# Mutations in a minibinder against prefoldin subunit 2

The target is prefoldin subunit 2 from Saccharomycetales.

Target sequence: MSEGKPNPNQELFQKQYDEFQETLEALNNKIGQLQGDIEEHNIVLKTITTAPKDRKCFHMIGGVLIEKTAGEVEPTLKTNVTKMNDAVENLKNEIQNTHKQFEDWKKKTGVKIVSANE

Starting minibinder sequence: QRAAFRADLRGVPRRTLEAVVRELHRRYPRSRAVRRALRAVRRGAPELEVELPDPGPELILVVDDRGRALAASFSRRARQ

This is the structural model for those sequences.
Amino acid sequence: MSEGKPNPNQELFQKQYDEFQETLEALNNKIGQLQGDIEEHNIVLKTITTAPKDRKCFHMIGGVLIEKTAGEVEPTLKTNVTKMNDAVENLKNEIQNTHKQFEDWKKKTGVKIVSANE
Amino acid sequence: QRAAFRADLRGVPRRTLEAVVRELHRRYPRSRAVRRALRAVRRGAPELEVELPDPGPELILVVDDRGRALAASFSRRARQ
Repeated sequence: MSEGKPNPNQELFQKQYDEFQETLEALNNKIGQLQGDIEEHNIVLKTITTAPKDRKCFHMIGGVLIEKTAGEVEPTLKTNVTKMNDAVENLKNEIQNTHKQFEDWKKKTGVKIVSANE
Repeated sequence: QRAAFRADLRGVPRRTLEAVVRELHRRYPRSRAVRRALRAVRRGAPELEVELPDPGPELILVVDDRGRALAASFSRRARQ
């Protein structure tokens, strides 16, 4: 900052910095939610593997509650876990890309981050 | 309010309906619609209409012989 006084670019840069931080926070929160859902799915999978294949289950999706057996929901649970793990990996890639954009932004604007945190 | 969905739960054992709505209440504790749904299930309402803060929750419930929940999983975005 050559002059040390606030100007229109300084307000823009602060807003852009805040947007980067908010994006990273939102991505990490989504990962945490998915990991919790994965753990719940794994608990249900353990429960149905110790139960008969015809154990009654209910599947609520799209506002409809459908009676199913443990054998019928097991593939759905496994597919959901796979999809959620894939989503976690995609979110990790988005975090990496956001970090790269943030580093490029720092170089382009010349802003200084005053703490040890990046 | 966010997006809403409606569930038609007719023909499901009452204990199971209550377990479903209790899981929804655990995830949406501030929702008046979910609280009303829990009361309606306890009164024996023949159907439910529930507005939720986000679209498309998926719930899988494992029940015993009496319809009581043994385990539950919840996902907000499992369809993505």

All structures and outcomes described here are computational predictions, and none has been tested by experiment.

## S73R

Ser73, in the binder's fourth strand, lies against Glu40, His41 and Val44 of a target helix. Replacing it with arginine is predicted to destabilize the complex severely. The mutant has no reliable binding pose, so its contacts cannot be read. Although arginine might in principle pair with Glu40, the space between strand and helix is probably too narrow for it. The starting design remains the parent, the best design so far and the basis of the next mutant.

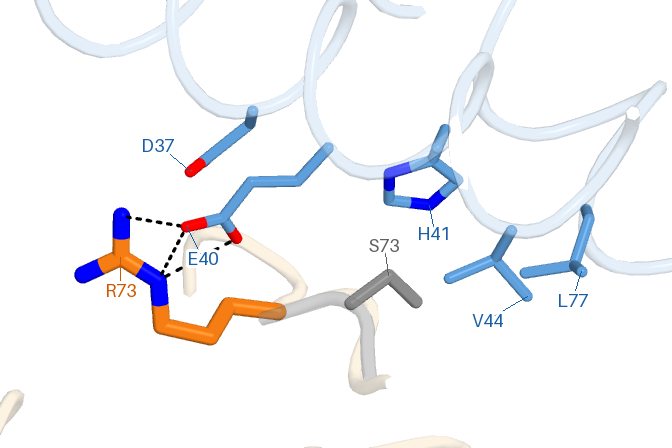
S73R near target Glu40, His41 and Val44, with the old side chain in gray, the new one in orange and target residues in blue. Here and below, any dashes link polar atoms that lie close in one sampled model; the text goes by what most predictions agree on, which may be fewer bonds.

## S73A

The same serine, facing the same helix, now becomes alanine. This mutation is predicted to stabilize the complex, and the mutant becomes the parent. Ala73 retains the packing against target Glu40, His41 and Val44. Serine makes no evident hydrogen bond to the target here, so removing its hydroxyl may avoid the cost of burying an unpartnered polar group.

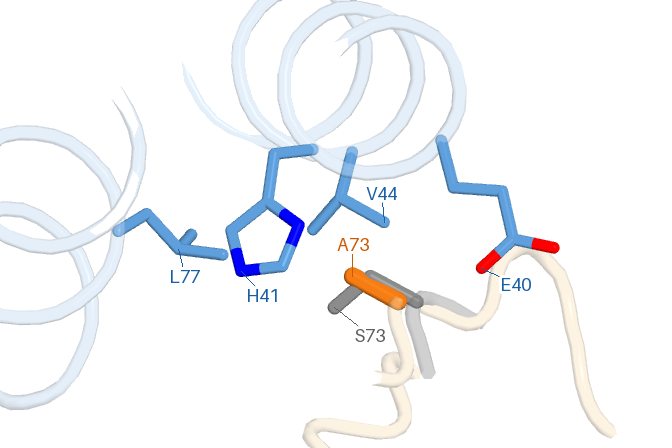
S73A beside target Glu40, His41 and Val44.

## R27N and E58F

Binder Arg27, in a loop, forms a salt bridge with target Glu40. Glu58, in the third strand, hydrogen bonds to target His59 and Asn80 and also packs against His59. Together, R27N and E58F are predicted to cause a large destabilization, and neither is kept.

Asn27 makes no lasting contact with the target, while Phe58 exchanges the hydrogen bonds for packing against His41, His59, Thr76 and Leu77. Elsewhere, binder Ser75 gains a hydrogen bond to target Asp37, and binder Ile60 loses touch with Thr76. The new contacts may fail to repay the lost polar ones, but the effect cannot be assigned to either mutation alone.

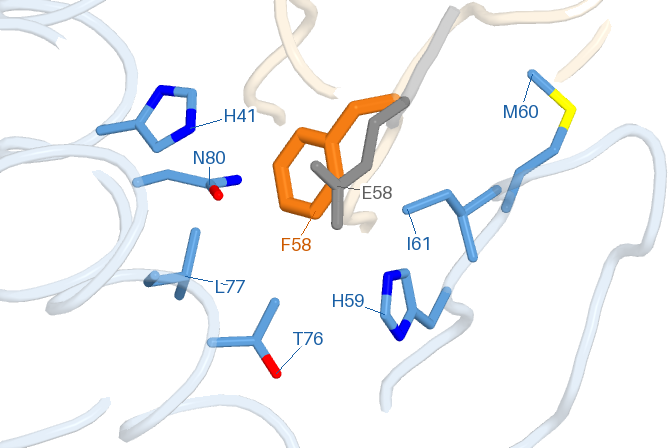
E58F among target His41, His59, Thr76, Leu77 and Asn80.

## F74A

Phe74, in the binder's fourth strand, hydrogen bonds to target Glu40 through its backbone. Truncation to alanine leaves predicted stability essentially unchanged, and the parent is retained. Ala74 makes the same bond, which suggests that the ring contributes little to the interface.

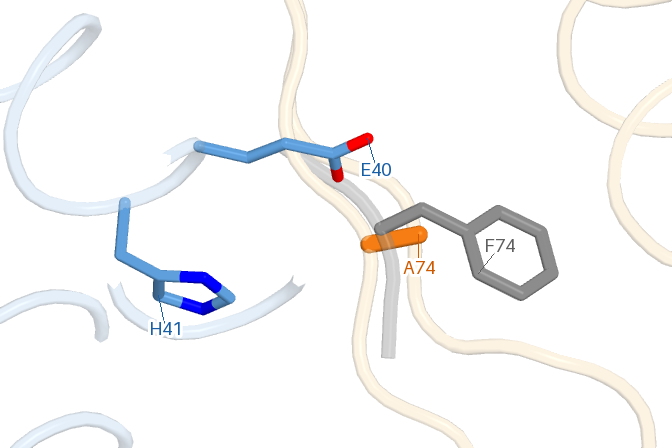
F74A next to target Glu40 and His41.

## L59V

Leu59, in the binder's third strand, pairs backbone to backbone with target Met60 and packs against it. Valine at this position is predicted to destabilize the complex greatly and is discarded.

Both interactions survive in the mutant, while binder Val20 gains contact with Met60 and binder Pro57 loses it. These small differences do not readily explain so large an effect. Possibly the shorter, β-branched side chain fills the space around the methionine less well than leucine does.

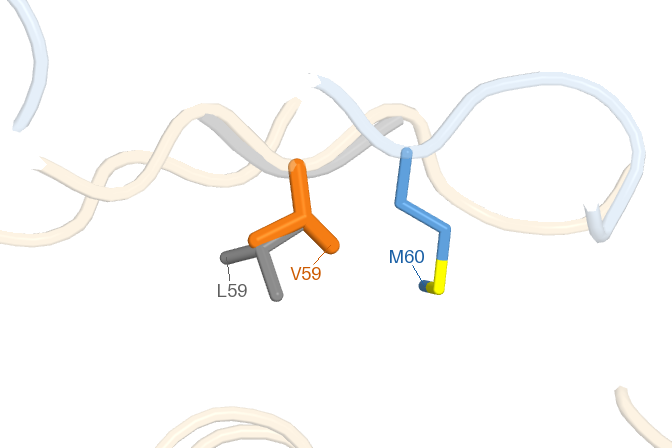
L59V against target Met60.

## E58T

Binder Glu58, with its hydrogen bonds to target His59 and Asn80 and its packing on His59, is now changed on its own to threonine. The prediction is a less stable complex, so the parent stands. Thr58 only grazes His59, Met60 and Ile61, and binder Ile60 again loses contact with Thr76. Threonine is polar, but it seems too short to reach the partners of glutamate.

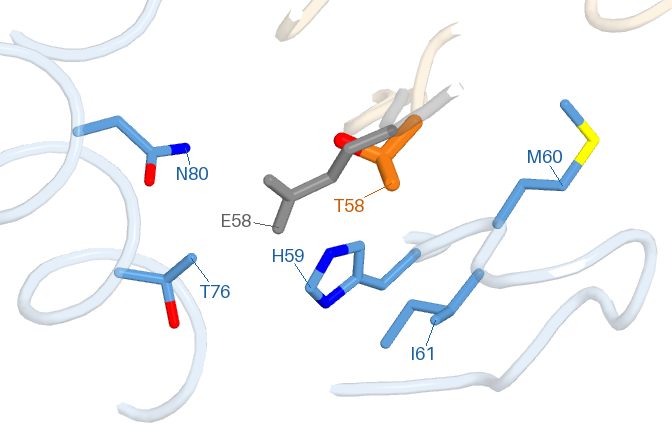
E58T with target His59, Met60, Ile61 and Asn80.

## D8R

Asp8 sits in the binder's first strand and has no persistent contact with the target. Reversing its charge with arginine is predicted to stabilize the complex, and D8R joins S73A in the parent.

Arg8 forms a backbone-to-backbone hydrogen bond with Gly63, in a loop between target strands. Because this bond does not involve the side chain, the benefit is probably indirect. Arginine suits a strand conformation better than aspartate does and may help align the backbone with the loop.

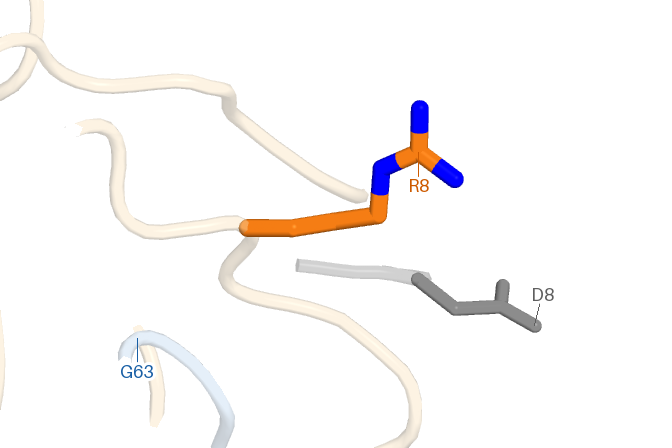
D8R near target Gly63, with the old binder superposed on the new pose.

## D64T

Binder Asp64, in the loop after the third strand, makes only glancing contact with target Arg55. Substituting threonine is predicted to destabilize the complex sharply, and aspartate is retained.

The binder shifts on the target, leaving Thr64 just within reach of Met60. Binder Phe5 loses its packing on target Gly62 and Gly63, and binder Ala7 also parts from Gly63. Aspartate often braces turns by bonding to nearby backbone, so Asp64 may hold a local shape on which the whole pose depends.

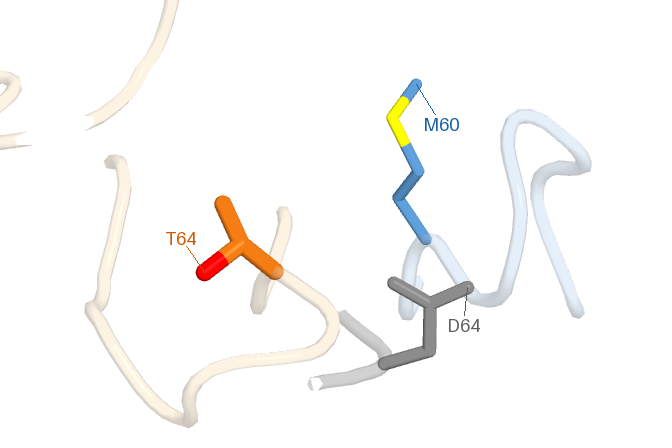
D64T and target Met60, with the old binder superposed on the new pose.

## F5Y and R77H

Phe5, in the binder's first strand, rests on target Gly62 and Gly63, whereas the binder loop residue Arg77 has no stable partner on the target. With F5Y and R77H combined, the complex is predicted to be about as stable as before, and the pair is not carried forward.

Tyr5 keeps the packing and adds a hydrogen bond to the Gly63 backbone. His77 packs against and hydrogen bonds to target Asn80, and binder Glu58 gains contact with Ile61. The new bonds may merely replace bonds to water, although opposing effects of the two mutations cannot be excluded.

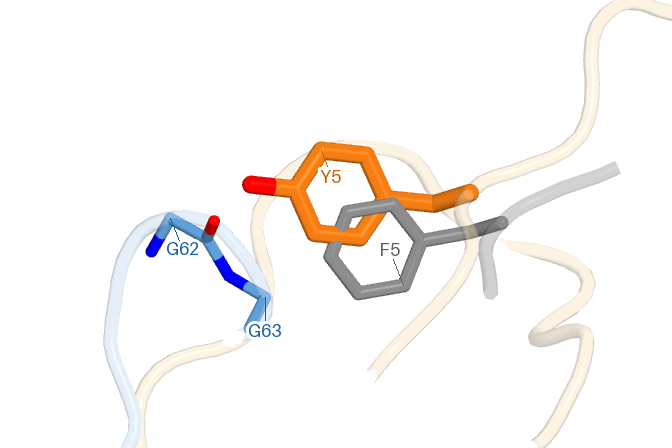
F5Y over target Gly62 and Gly63.

## E58D

In the current parent, binder Glu58 both hydrogen bonds to and packs against target His59. Aspartate, which has the same charge but one methylene fewer, is predicted to destabilize the complex and is not adopted. Asp58 preserves the hydrogen bond but loses the packing. Taken with the threonine mutant, this suggests that the position needs glutamate's length as well as a polar tip.

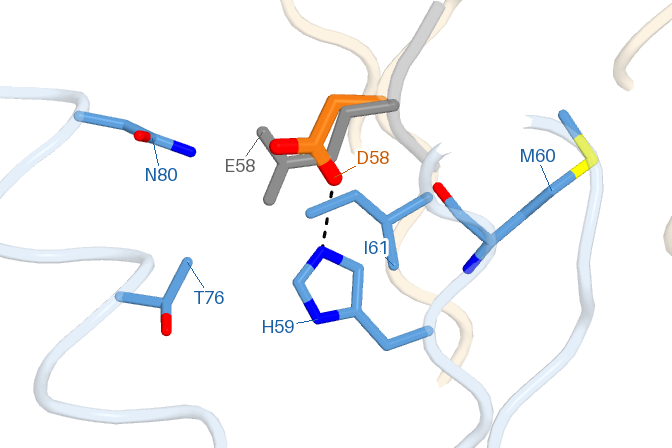
E58D with target His59, Ile61 and Asn80.

## L59E

Binder Leu59, the backbone and packing partner of target Met60, is next replaced with glutamate. A major destabilization is predicted, and leucine stays. No dependable pose emerges for the mutant. A carboxylate is probably costly to bury beside methionine, and the valine result suggests that shape matters here as well as hydrophobicity.

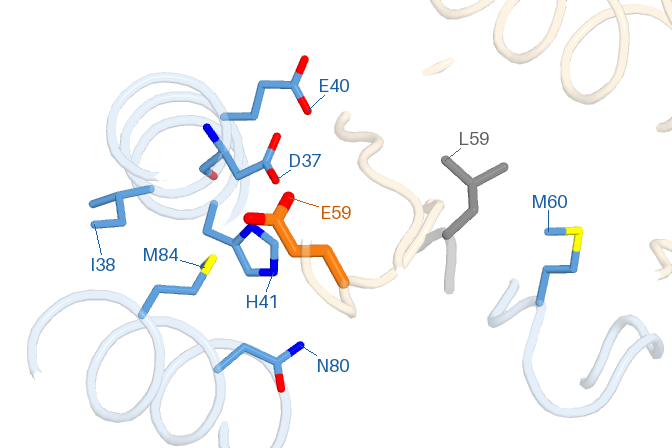
L59E superposed on the parent's pose, with target residues including Glu40, His41 and Met60.

## P57L and R79L

Pro57, in the binder's third strand, packs against target Met60, and Arg79, in a binder loop, brushes target Lys30. Changing both to leucine is predicted to stabilize the complex, making this mutant the new parent.

Leu57 still packs on Met60, while Leu79 has no sustained target contact. Binder Glu58 moves its packing from His59 to Ile61, binder Leu24 loses contact with Met60, and binder Arg27 gives up its salt bridge to Glu40. Leucine may suit the strand better than proline, or removing Arg79 may relieve repulsion from Lys30. Neither mutation is tested alone, so the gain belongs to the pair.

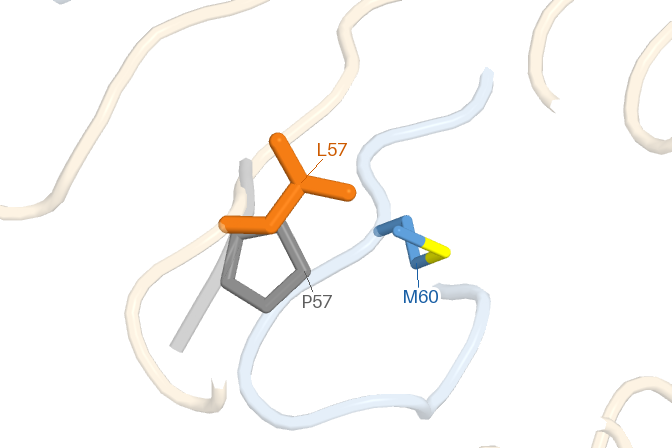
P57L against target Met60.

## F5V

The ring of binder Phe5 covers target Gly62 and Gly63. Exchanging it for valine has no appreciable effect on predicted stability, and the parent is unchanged. Val5 scarcely reaches either glycine. In line with the earlier mutant containing tyrosine, this position appears tolerant, and its packing seems dispensable.

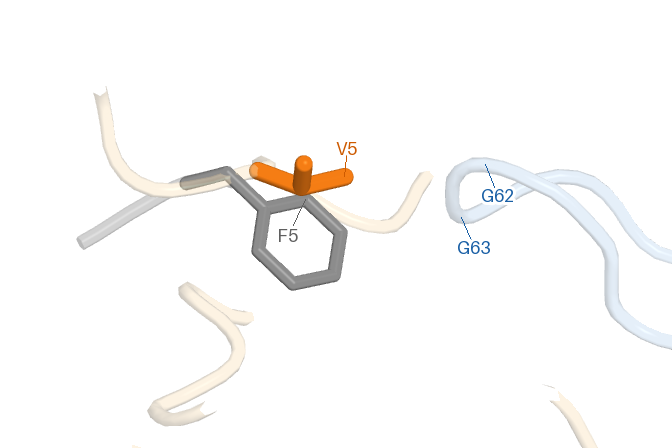
F5V near target Gly62 and Gly63.

## T16V and I60F

Thr16, in the binder's first helix, packs against target Phe58, and Ile60, in the third strand, contacts target His59, Val73 and Leu77. The combination of T16V and I60F is predicted to be roughly neutral and is set aside.

Val16, similar in shape to threonine, maintains the contact with Phe58. Phe60 keeps the partners of isoleucine and also reaches Thr76. The site seems to have room for a ring, but the added hydrophobic surface of the pair brings no evident benefit.

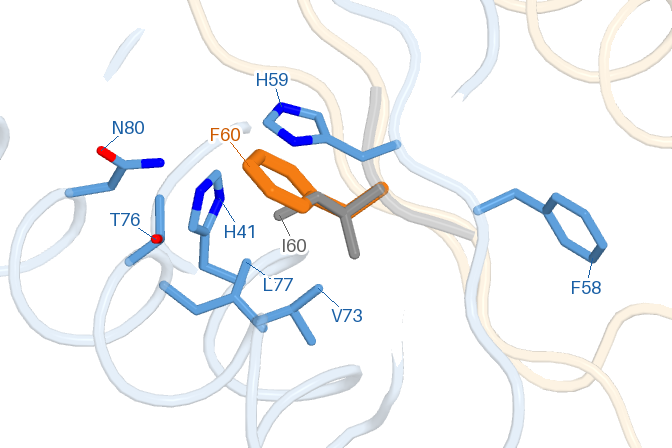
I60F among target His59, Val73, Thr76 and Leu77.

## A7H

Ala7, in the binder's first strand, fits against target Gly63. Histidine here is predicted to destabilize the complex, so alanine remains. His7 makes no consistent target contact, and the neighboring Arg8 loses its backbone hydrogen bond to Gly63. The larger side chain likely prevents the close approach that this bond requires.

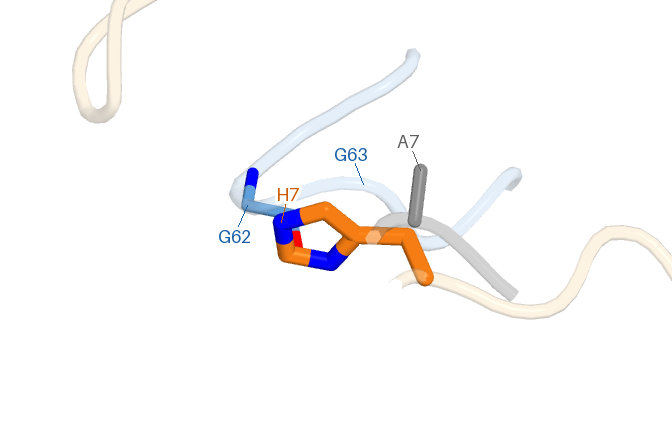
A7H beside target Gly62 and Gly63.

## L70V

Leu70, in the binder's fourth strand, lightly touches target Thr47 and Arg55. When it is shortened to valine, predicted stability falls, and the mutation is rejected. Val70 retains only a faint contact with Thr47, and the salt bridge between binder Asp65 and target Arg55 disappears. Leucine may help position Arg55 for that pairing.

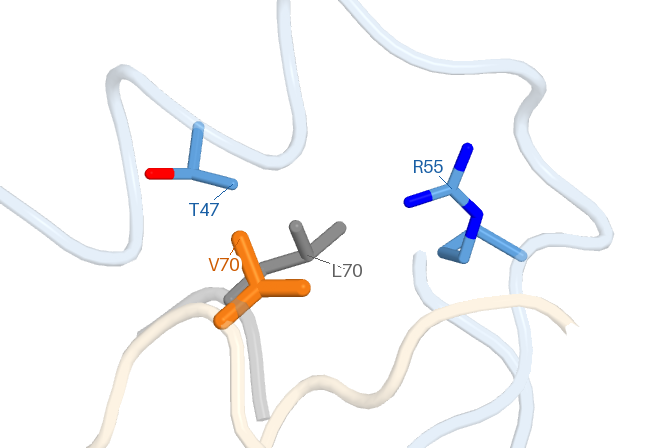
L70V with target Thr47 and Arg55.

## The resulting design

The best design carries D8R, P57L, S73A and R79L. It has a confidently modelled interface and is predicted to form a far more stable complex than the starting design.

Final sequence: QRAAFRARLRGVPRRTLEAVVRELHRRYPRSRAVRRALRAVRRGAPELEVELPDPGLELILVVDDRGRALAAAFSRRALQ

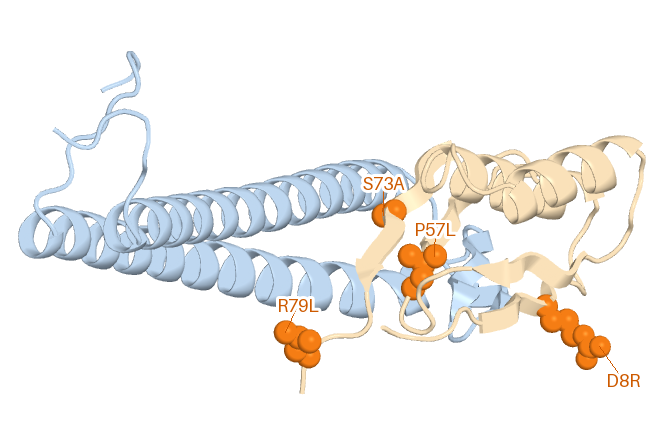
The final complex, with the target in pale blue, the binder in pale orange and the side chains that differ from the start as orange spheres.

## What the predictions favor

The modelled interface centers on strand pairing: binder Leu59, Leu61 and Val63 make backbone hydrogen bonds with target Met60, Phe58 and Lys56, respectively. Nonpolar side chains surround this pairing. Binder Leu57 and Leu59 meet Met60, Ile60 lies against Val73 and Leu77, and Val62 reaches Ile48. Binder Leu9, Val12, Thr16 and Val20 together cover target Phe58 and Leu65.

The predictions favor leucine over valine or glutamate at binder position 59. At position 58 they favor glutamate, which can bond to target His59 while packing nearby, over shorter polar residues. Close approaches call for small side chains, with alanine preferred at position 73 against the target helix and at position 7 against Gly63. Arginine is preferred to aspartate at position 8, apparently for the sake of a backbone bond.

At the margins, binder Arg26, Arg27 and Asp65 form salt bridges with target Glu40, Asp37 and Arg55, respectively. Binder Asp64 and Leu70 are worth preserving despite their light contacts, whereas positions 5 and 74 tolerate smaller side chains. Overall, the predictions weigh against bulk at positions 7 and 73, charge or β-branching at 59, shortening at 58, and changes that disturb the binder near target Arg55.